User: The target is a bacterial XRE family transcriptional regulator.

Target sequence: MRMHNPPHPGEVLKSLCLEPLGLSVTEAAEALGVSRKTLSSILNGRAGISPEMAIRLSMAFGTSAESWLNQQSMFDLWQAERRGPKPRVRRFKPTHREPNNGLEPTH

Starting minibinder: MSRHERLKEAAEEFLRAAEGRPGRNAFLVRFTEMQLRRLEEAERAGASSEALEQIMSYFAGNALDFARQAVREWGSEPARRLAELIERAA

Structure prediction before any mutation:
């Protein structure tokens, strides 16, 4: 899926779930069965949404657990692509070509 | 009409269909509104066609999952229509 500066999933949770229902962080954490510290870390963008949290969110708000994980993955990819120089990674060649005496191109 | 423009129209149609009491569609309504606001802001800022396509691709991929759940769990007709339009625009 293509991305452009996606929101952190914590912002989606805060703006679209907690605020419209008038839920405090404490109330939401109790309903989700997690500590207030755990939930606050997600809402502030300090922690991501784990699969367990995605399941809890889907149970509490009637949303897709898969979508929470997808949002997290897209945010993580966007952030990773914006970080510094790209890693040095070698591309493997297609294997349908004849091997040349066991040699493989490097680089 | 470009793919992101077709997706924008699908989003707008969904919002009209859910305009009354959104009920259990409330999250999908708010998610859709959020992504349309992002699109409109990017348009005003002169963002490239590629950026606009990426915003609506993000909307489409996530909204499809939410919409399919809404259809499965409470038979939401607005969500069924949204899913159909998203799939057609792909």
């Amino acid at each position: 899926m293509r991305m452009h500066n996606p929101p952190h999933p914590g912002e989606v949770l805060k703006s679209l779930c907690l605020e419209p229902l008038g839920l405090s962080v404490t109330e939401a954490a109790e309903a989700l069965g997690v500590s207030r510290k755990t939930l606050s870390s997600i809402l502030n963008g300090r922690a991501g949404i784990s699969p367990e949290m995605a399941i809890r969110l889907s149970m509490a708000f009637g949303t897709s657990a898969e979508s929470w994980l997808n949002q997290q993955s897209m945010f993580d990819l966007w952030q990773a692509e914006r970080r510094g120089p790209k890693p040095r990674v070698r591309r493997f060649k297609p294997t349908h070509r004849e091997p040349n005496n066991g040699l493989e191109p490097t680089h | 009409m470009s793919r992101h423009e077709r997706l924008k129209e699908a989003a707008e149609e969904f919002l009209r269909a859910a305009e009354g009491r959104p009920g259990r569609n409330a999250f999908l309504v708010r998610f859709t509104e959020m992504q349309l606001r992002r699109l409109e802001e990017a348009e005003r800022a002169g963002a490239s066609s590629e950026a606009l396509e990426q915003i609506m691709s993000y909307f489409a991929g996530n909204a499809l999952d939410f919409a399919r759940q809404a259809v499965r769990e409470w038979g939401s007709e607005p969500a069924r229509r949204l899913a159909e339009l998203i799939e057609r625009a792909a």

All structures and outcomes here are predictions about the interface, with no experiment behind them.

What does the binder edit G61V do?

Model: This mutant ranks better and becomes the parent sequence. G61, in the binder's third helix, has no lasting contact with the target, whereas V61 rests against target M74. Nearby, the hydrogen bond to target N70 passes from binder N62 to D65. The benefit probably comes from giving the methionine a hydrophobic partner where there was no side chain.

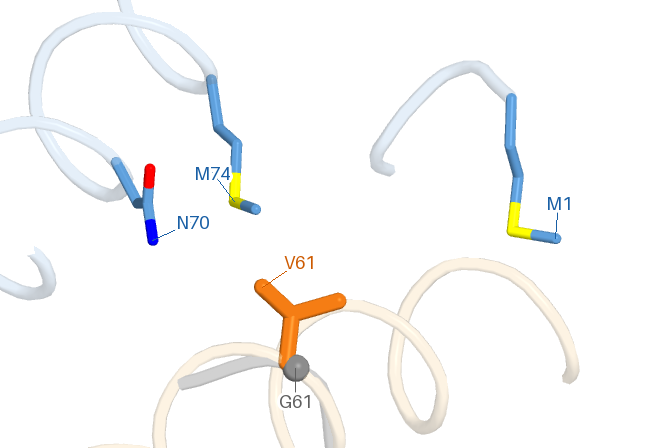
G61V near target N70 and M74, with the old residue in gray, the new one in orange and target residues in blue. The close-ups each come from a single predicted structure, whose polar contacts are dashed; only those that persist from model to model count as bonds in the text.

User: How about Q54E, earlier in that helix?

Model: The ranking is essentially unchanged, so Q54 stays. Glutamine touches target R2, M3 and H4 and hydrogen bonds to the R2 backbone. Glutamate still reaches R2 and H4 but loses that bond and the M3 contact, while hydrogen bonds farther along the helix rearrange. The glutamine's particular contacts seem dispensable.

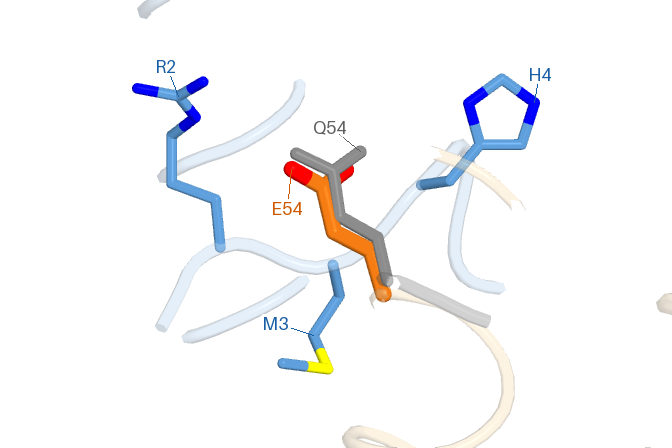
Q54E beside target R2, M3 and H4.

User: What happens with F31Y, in the second helix?

Model: It ranks far worse and is dropped. Binder F31 lies against target L16, but with tyrosine there is no reliable prediction of how the proteins meet. The only addition is a hydroxyl, so a plausible explanation is that this hydrophobic spot lacks the room or the hydrogen bond partner to accommodate it.

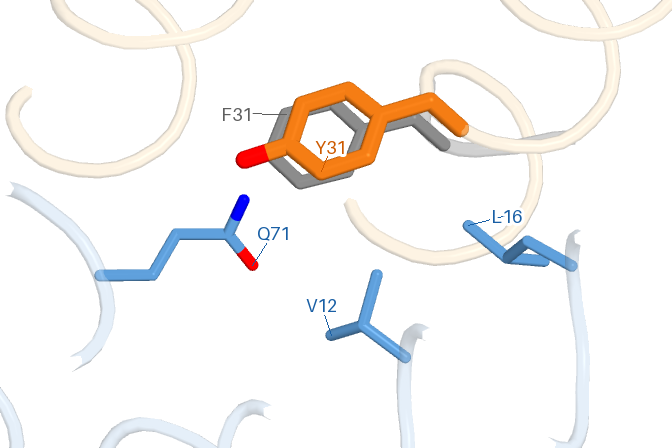
F31Y with target V12, L16 and Q71.

User: And R38Y, farther along the second helix?

Model: That mutant underperforms in silico, so R38 is kept. The arginine touches target P7 and hydrogen bonds to the backbone of target H4 and N5. Tyrosine keeps P7, reaches target M3 and bonds to target E11 instead. Binder R30 also loses its bond to the target L16 backbone. Arginine can donate to several backbone carbonyls at once, which may suit this loop better than a single hydroxyl.

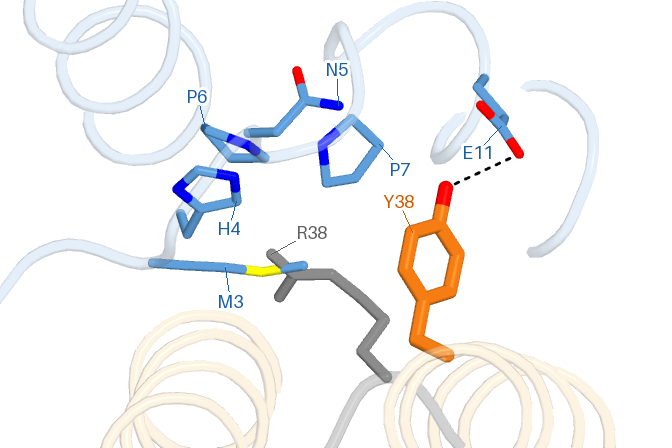
R38Y alongside target M3, H4, N5, P7 and E11.

User: How does Y58V compare with the parent sequence?

Model: It ranks far worse, and the tyrosine stays. From the third helix, Y58 contacts target M3, P6, P7 and M74, spanning the N-terminal loop and a helix. The valine mutant cannot be placed on the target with confidence. Its short, branched side chain presumably cannot bridge those two surfaces.

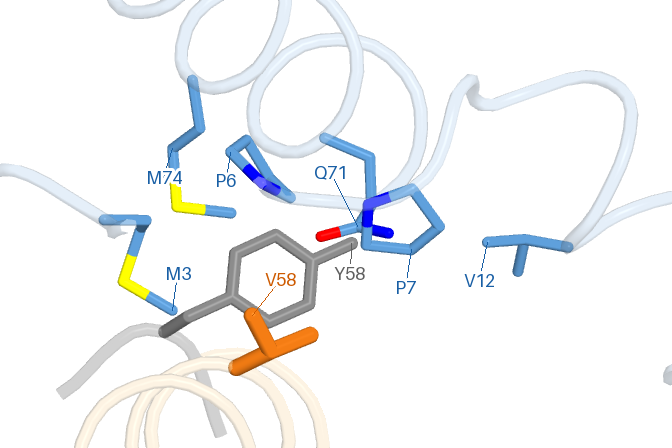
Y58V among target M3, P6, P7, Q71 and M74.

User: What about F27W?

Model: The mutant ranks worse and is set aside. F27, in the second helix, nestles among target V12, L16, C17 and T63, a largely hydrophobic patch. With tryptophan the modelled arrangement is too uncertain to read contacts from. The larger double ring may fit poorly where a phenyl ring sits comfortably.

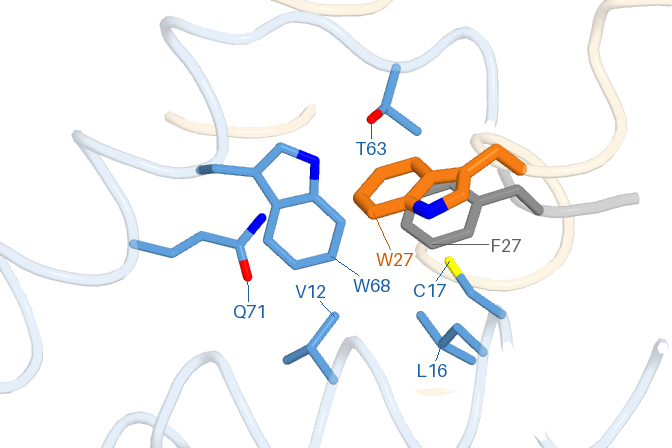
F27W with target V12, L16, C17, T63 and W68.

User: What does D65A do in the third helix?

Model: It outperforms the parent sequence in silico by a wide margin and is carried forward with G61V. Binder D65 hydrogen bonds to target N70; alanine gives that up and sits against target E66 and S67. Binder Y58 now reaches target Q71, V61 reaches target N70, and the N62 backbone bonds to target S67, although a few contacts elsewhere disappear. Removing a negative charge near target E66 may relieve repulsion, and the small methyl group may let the helices settle together.

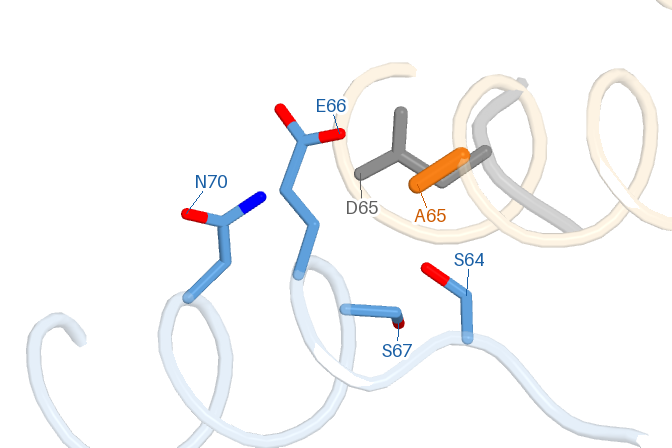
D65A facing target S64, E66, S67 and N70.

User: How does Q54W fare on that background?

Model: It ranks about level, so the edit is not adopted. Here Q54 touches target M3 and bonds to the backbone of target R2 and H4. Tryptophan exchanges those bonds for contact with target M3, H4, P6 and M74. Covering more of the target brings no evident advantage at this position.

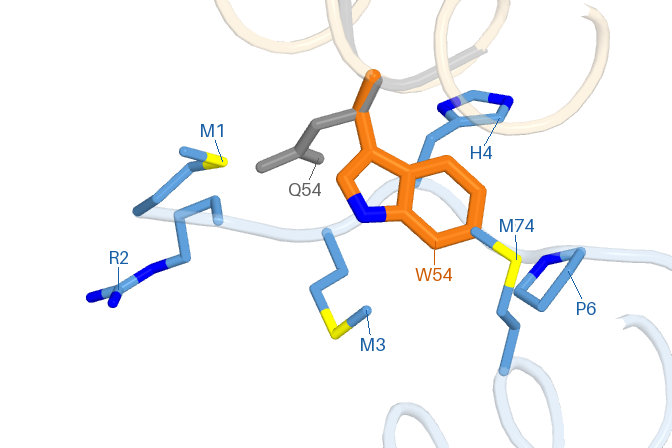
Q54W near target R2, M3, H4, P6 and M74.

User: And F27I?

Model: This one ranks far worse, leaving F27 in place. In the current parent sequence, the ring contacts target V12, L16, C17, T63 and W68. Isoleucine keeps L16 and T63 and picks up target F61, but loses the others. Hydrophobicity alone appears insufficient without the reach and flat shape of phenylalanine.

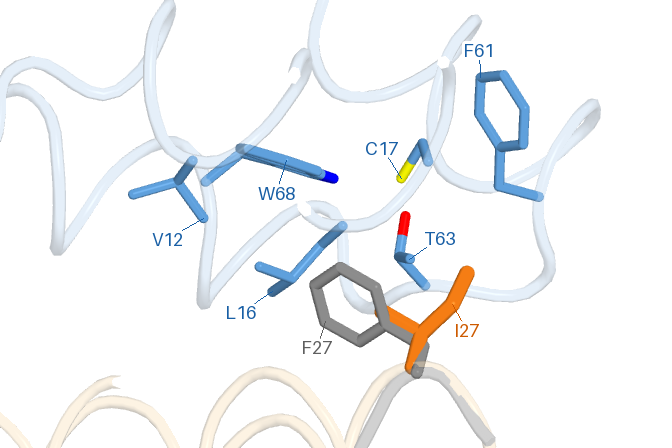
F27I among target V12, L16, C17, F61, T63 and W68.

User: What is the effect of W74Q?

Model: The ranking hardly moves, and the parent sequence stands. Binder W74, late in the third helix, only grazes target G62, and glutamine makes no persistent contact. That such a large ring can go with so little effect suggests the position is peripheral.

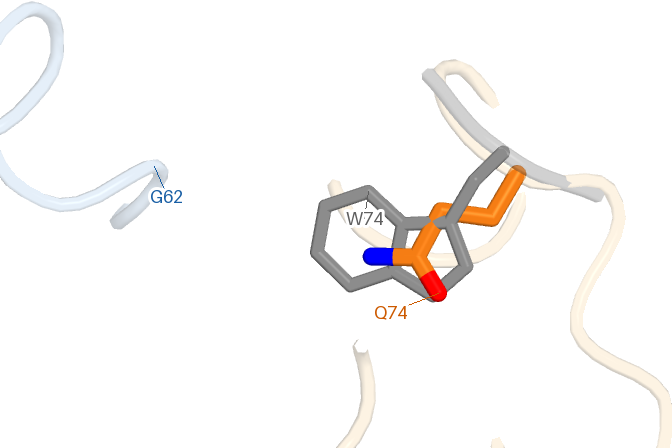
W74Q with target G62.

User: What about A51T, near the start of that helix?

Model: It is roughly a tie, so A51 remains. Alanine and threonine both lean on target H4. Binder M34 gains contact with target V12, and Y58 with target M3, but neither these additions nor the bulkier side chain make an appreciable difference.

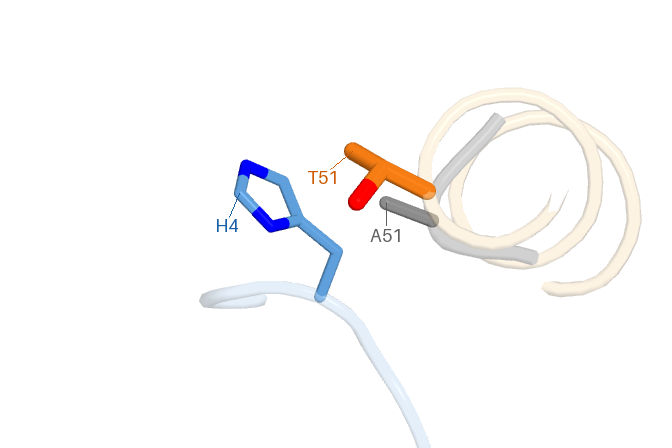
A51T next to target H4.

User: How does Y58I rank?

Model: Far worse than the parent sequence, which keeps its tyrosine. Y58 now lies against target P6, P7, Q71 and M74, while the isoleucine mutant yields no trustworthy model of the complex. As with valine, a branched aliphatic group seems a poor substitute for an aromatic face, which pairs well with proline rings.

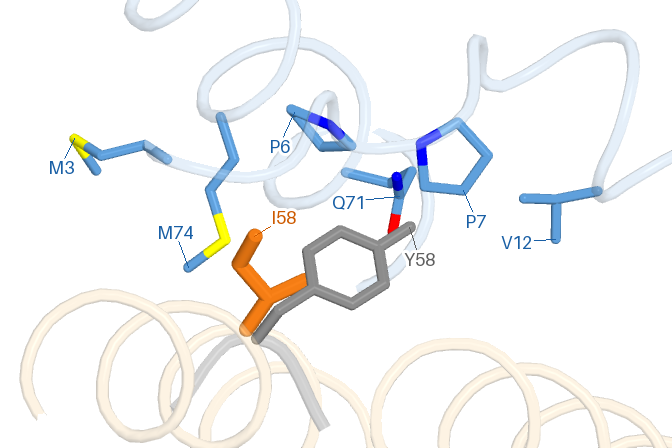
Y58I surrounded by target P6, P7, Q71 and M74.

User: And I55S, also in the third helix?

Model: It underperforms in silico and is not retained. I55 touches target H4, but the small, polar serine makes no consistent contact. The bond from the binder N62 backbone to target S67 and the contact of A65 with target E66 also go, though Y58 gains a hydrogen bond to target Q71. The isoleucine probably provides a useful nonpolar support for the histidine.

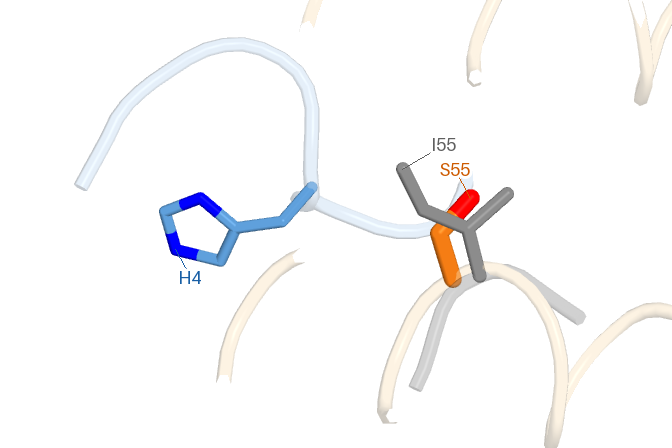
I55S beside target H4.

User: What happens with Y58W?

Model: The mutant ranks far worse, so Y58 stays. Tryptophan preserves the contacts with target P7, Q71 and M74 but loses P6, and binder A65 loses touch with target E66. These modest changes do not fully explain so large a drop. Taken with valine and isoleucine, the result suggests that the site favors tyrosine's particular size and shape.

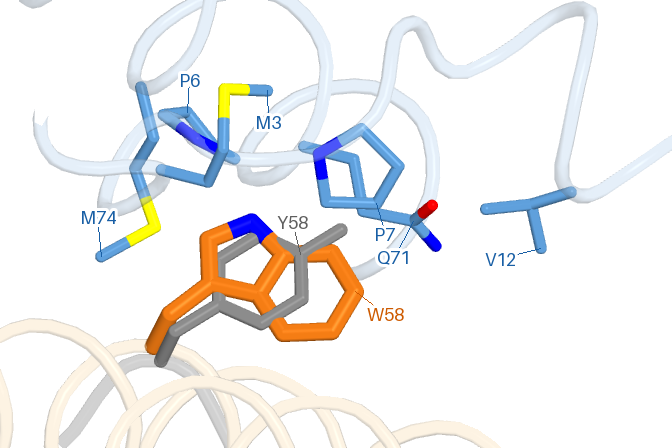
Y58W with target P6, P7, Q71 and M74.

User: How about A51S?

Model: It ranks on a par with the parent sequence and is not taken up. Serine only brushes target H4, where alanine makes fuller contact, and binder Q54 now touches that histidine. Together with threonine, this points to a position that accepts various small residues.

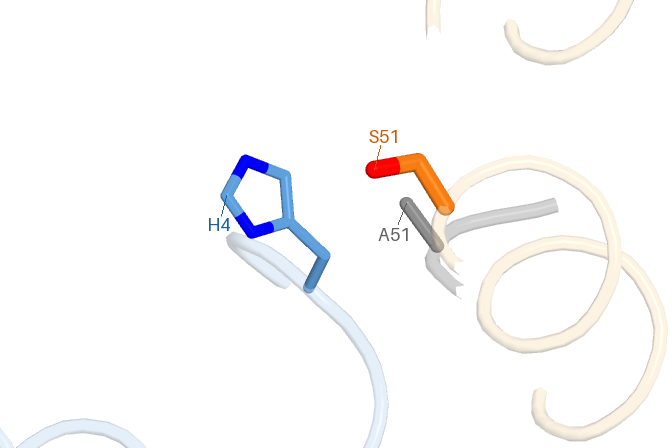
A51S near target H4.

User: What does R30M do in the second helix?

Model: It underperforms heavily in silico, and R30 is retained. Arginine runs along target L16 and P20 and hydrogen bonds to the L16 backbone. Methionine keeps both nonpolar contacts, but its side chain cannot donate a hydrogen bond. This suggests that the arginine's charged tip matters, probably through that backbone bond.

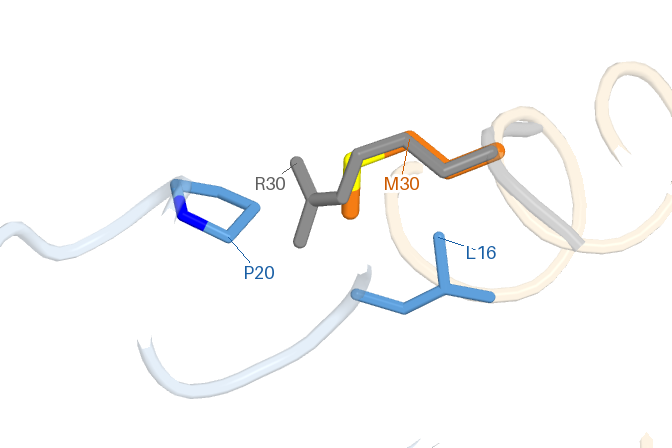
R30M alongside target L16 and P20.

User: And F27R?

Model: That edit ranks far worse and is discarded. Phenylalanine occupies the pocket formed by target V12, L16, C17, T63 and W68, whereas arginine leaves the binder's placement uncertain. Burying a charge among mostly nonpolar groups is likely to be costly.

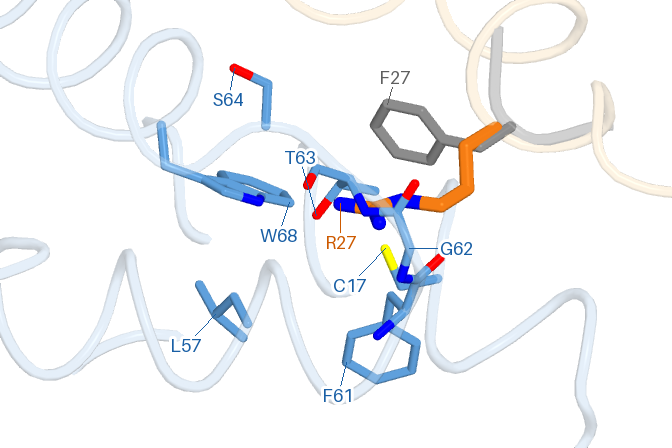
F27R, laid onto the pose of the parent sequence, near target C17, F61, T63 and W68.

User: What about F66E, in the third helix?

Model: It ranks far better and joins G61V and D65A in the parent sequence. Binder F66 touches target T63 and S64. Glutamate keeps both contacts, adds target S67 and hydrogen bonds to the S64 backbone. Meanwhile, binder Q69 loses its bond to that backbone, and the binder N62 backbone loses its bond to target S67. Target S64 lies just before a helix, where exposed backbone NH groups often welcome a carboxylate, which may explain the gain.

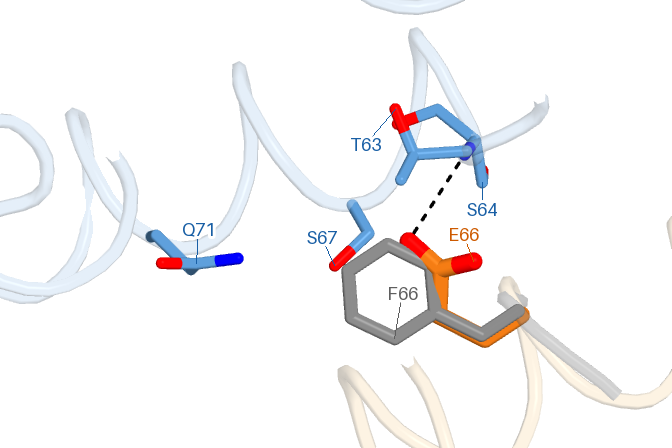
F66E facing target T63, S64 and S67.

User: How does Q54Y fare?

Model: There is no real change in rank, so Q54 stays. In this parent sequence, glutamine contacts only target M3. Tyrosine adds target H4, P6 and M74, while binder V61 loses its contact with M74. As with tryptophan, a wider footprint here brings no net predicted benefit.

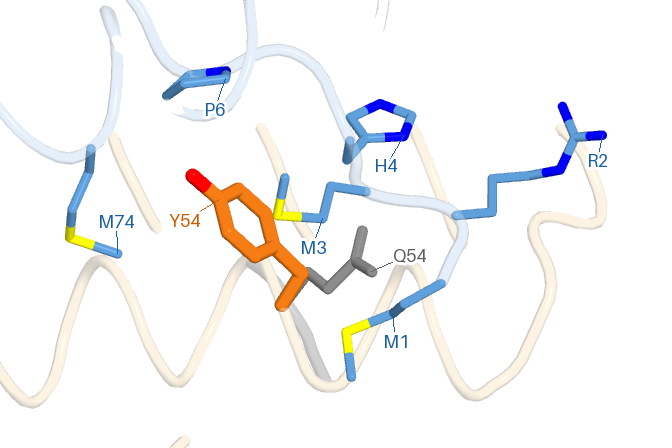
Q54Y near target M3, H4, P6 and M74.

User: Which design ranks best overall?

Model: The one carrying G61V, D65A and F66E. It ranks far better than the starting minibinder, and its interface is predicted with confidence.

Final sequence: MSRHERLKEAAEEFLRAAEGRPGRNAFLVRFTEMQLRRLEEAERAGASSEALEQIMSYFAVNALAEARQAVREWGSEPARRLAELIERAA

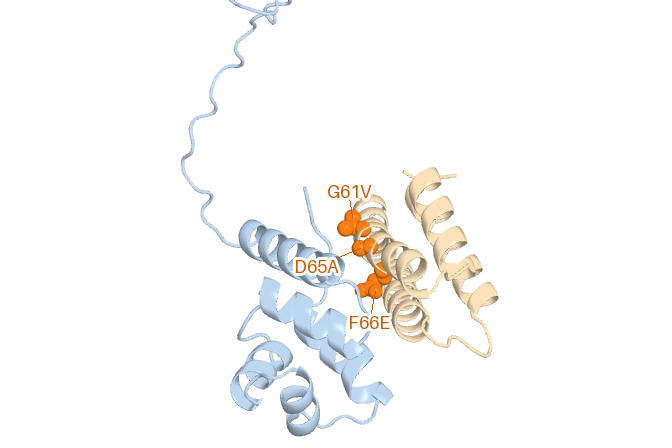
The whole final complex, with the target in pale blue, the binder in pale orange and the side chains that differ from the start as orange spheres.

User: What does this target want from a binder?

Model: The predictions favor two helices presenting closely fitted aromatic side chains. Binder F27 fills the pocket around target V12, L16, C17 and W68, F31 covers target L16, and Y58 spans target P6, P7, Q71 and M74. Every replacement tried at these positions ranks worse, including other aromatics. Arginines are favored at binder positions 30 and 38, where they hydrogen bond to the target backbone.

Along the third helix, the predictions favor nonpolar I55 against target H4, V61 against target N70 and M74, a small, uncharged A65 opposite target E66 and S67, and a glutamate at binder position 66 to meet the target S64 backbone. Binder M34, N62 and Q69 also contact the target, but no mutant tests them. Binder positions 51, 54 and 74 tolerate the edits tried without benefiting.

For predicted binding, the things to avoid are reshaping the aromatic anchors, burying a charge in the hydrophobic pocket, giving up the arginines' backbone bonds, shrinking binder I55 to a polar stub, and placing an aspartate at binder position 65, beside target E66.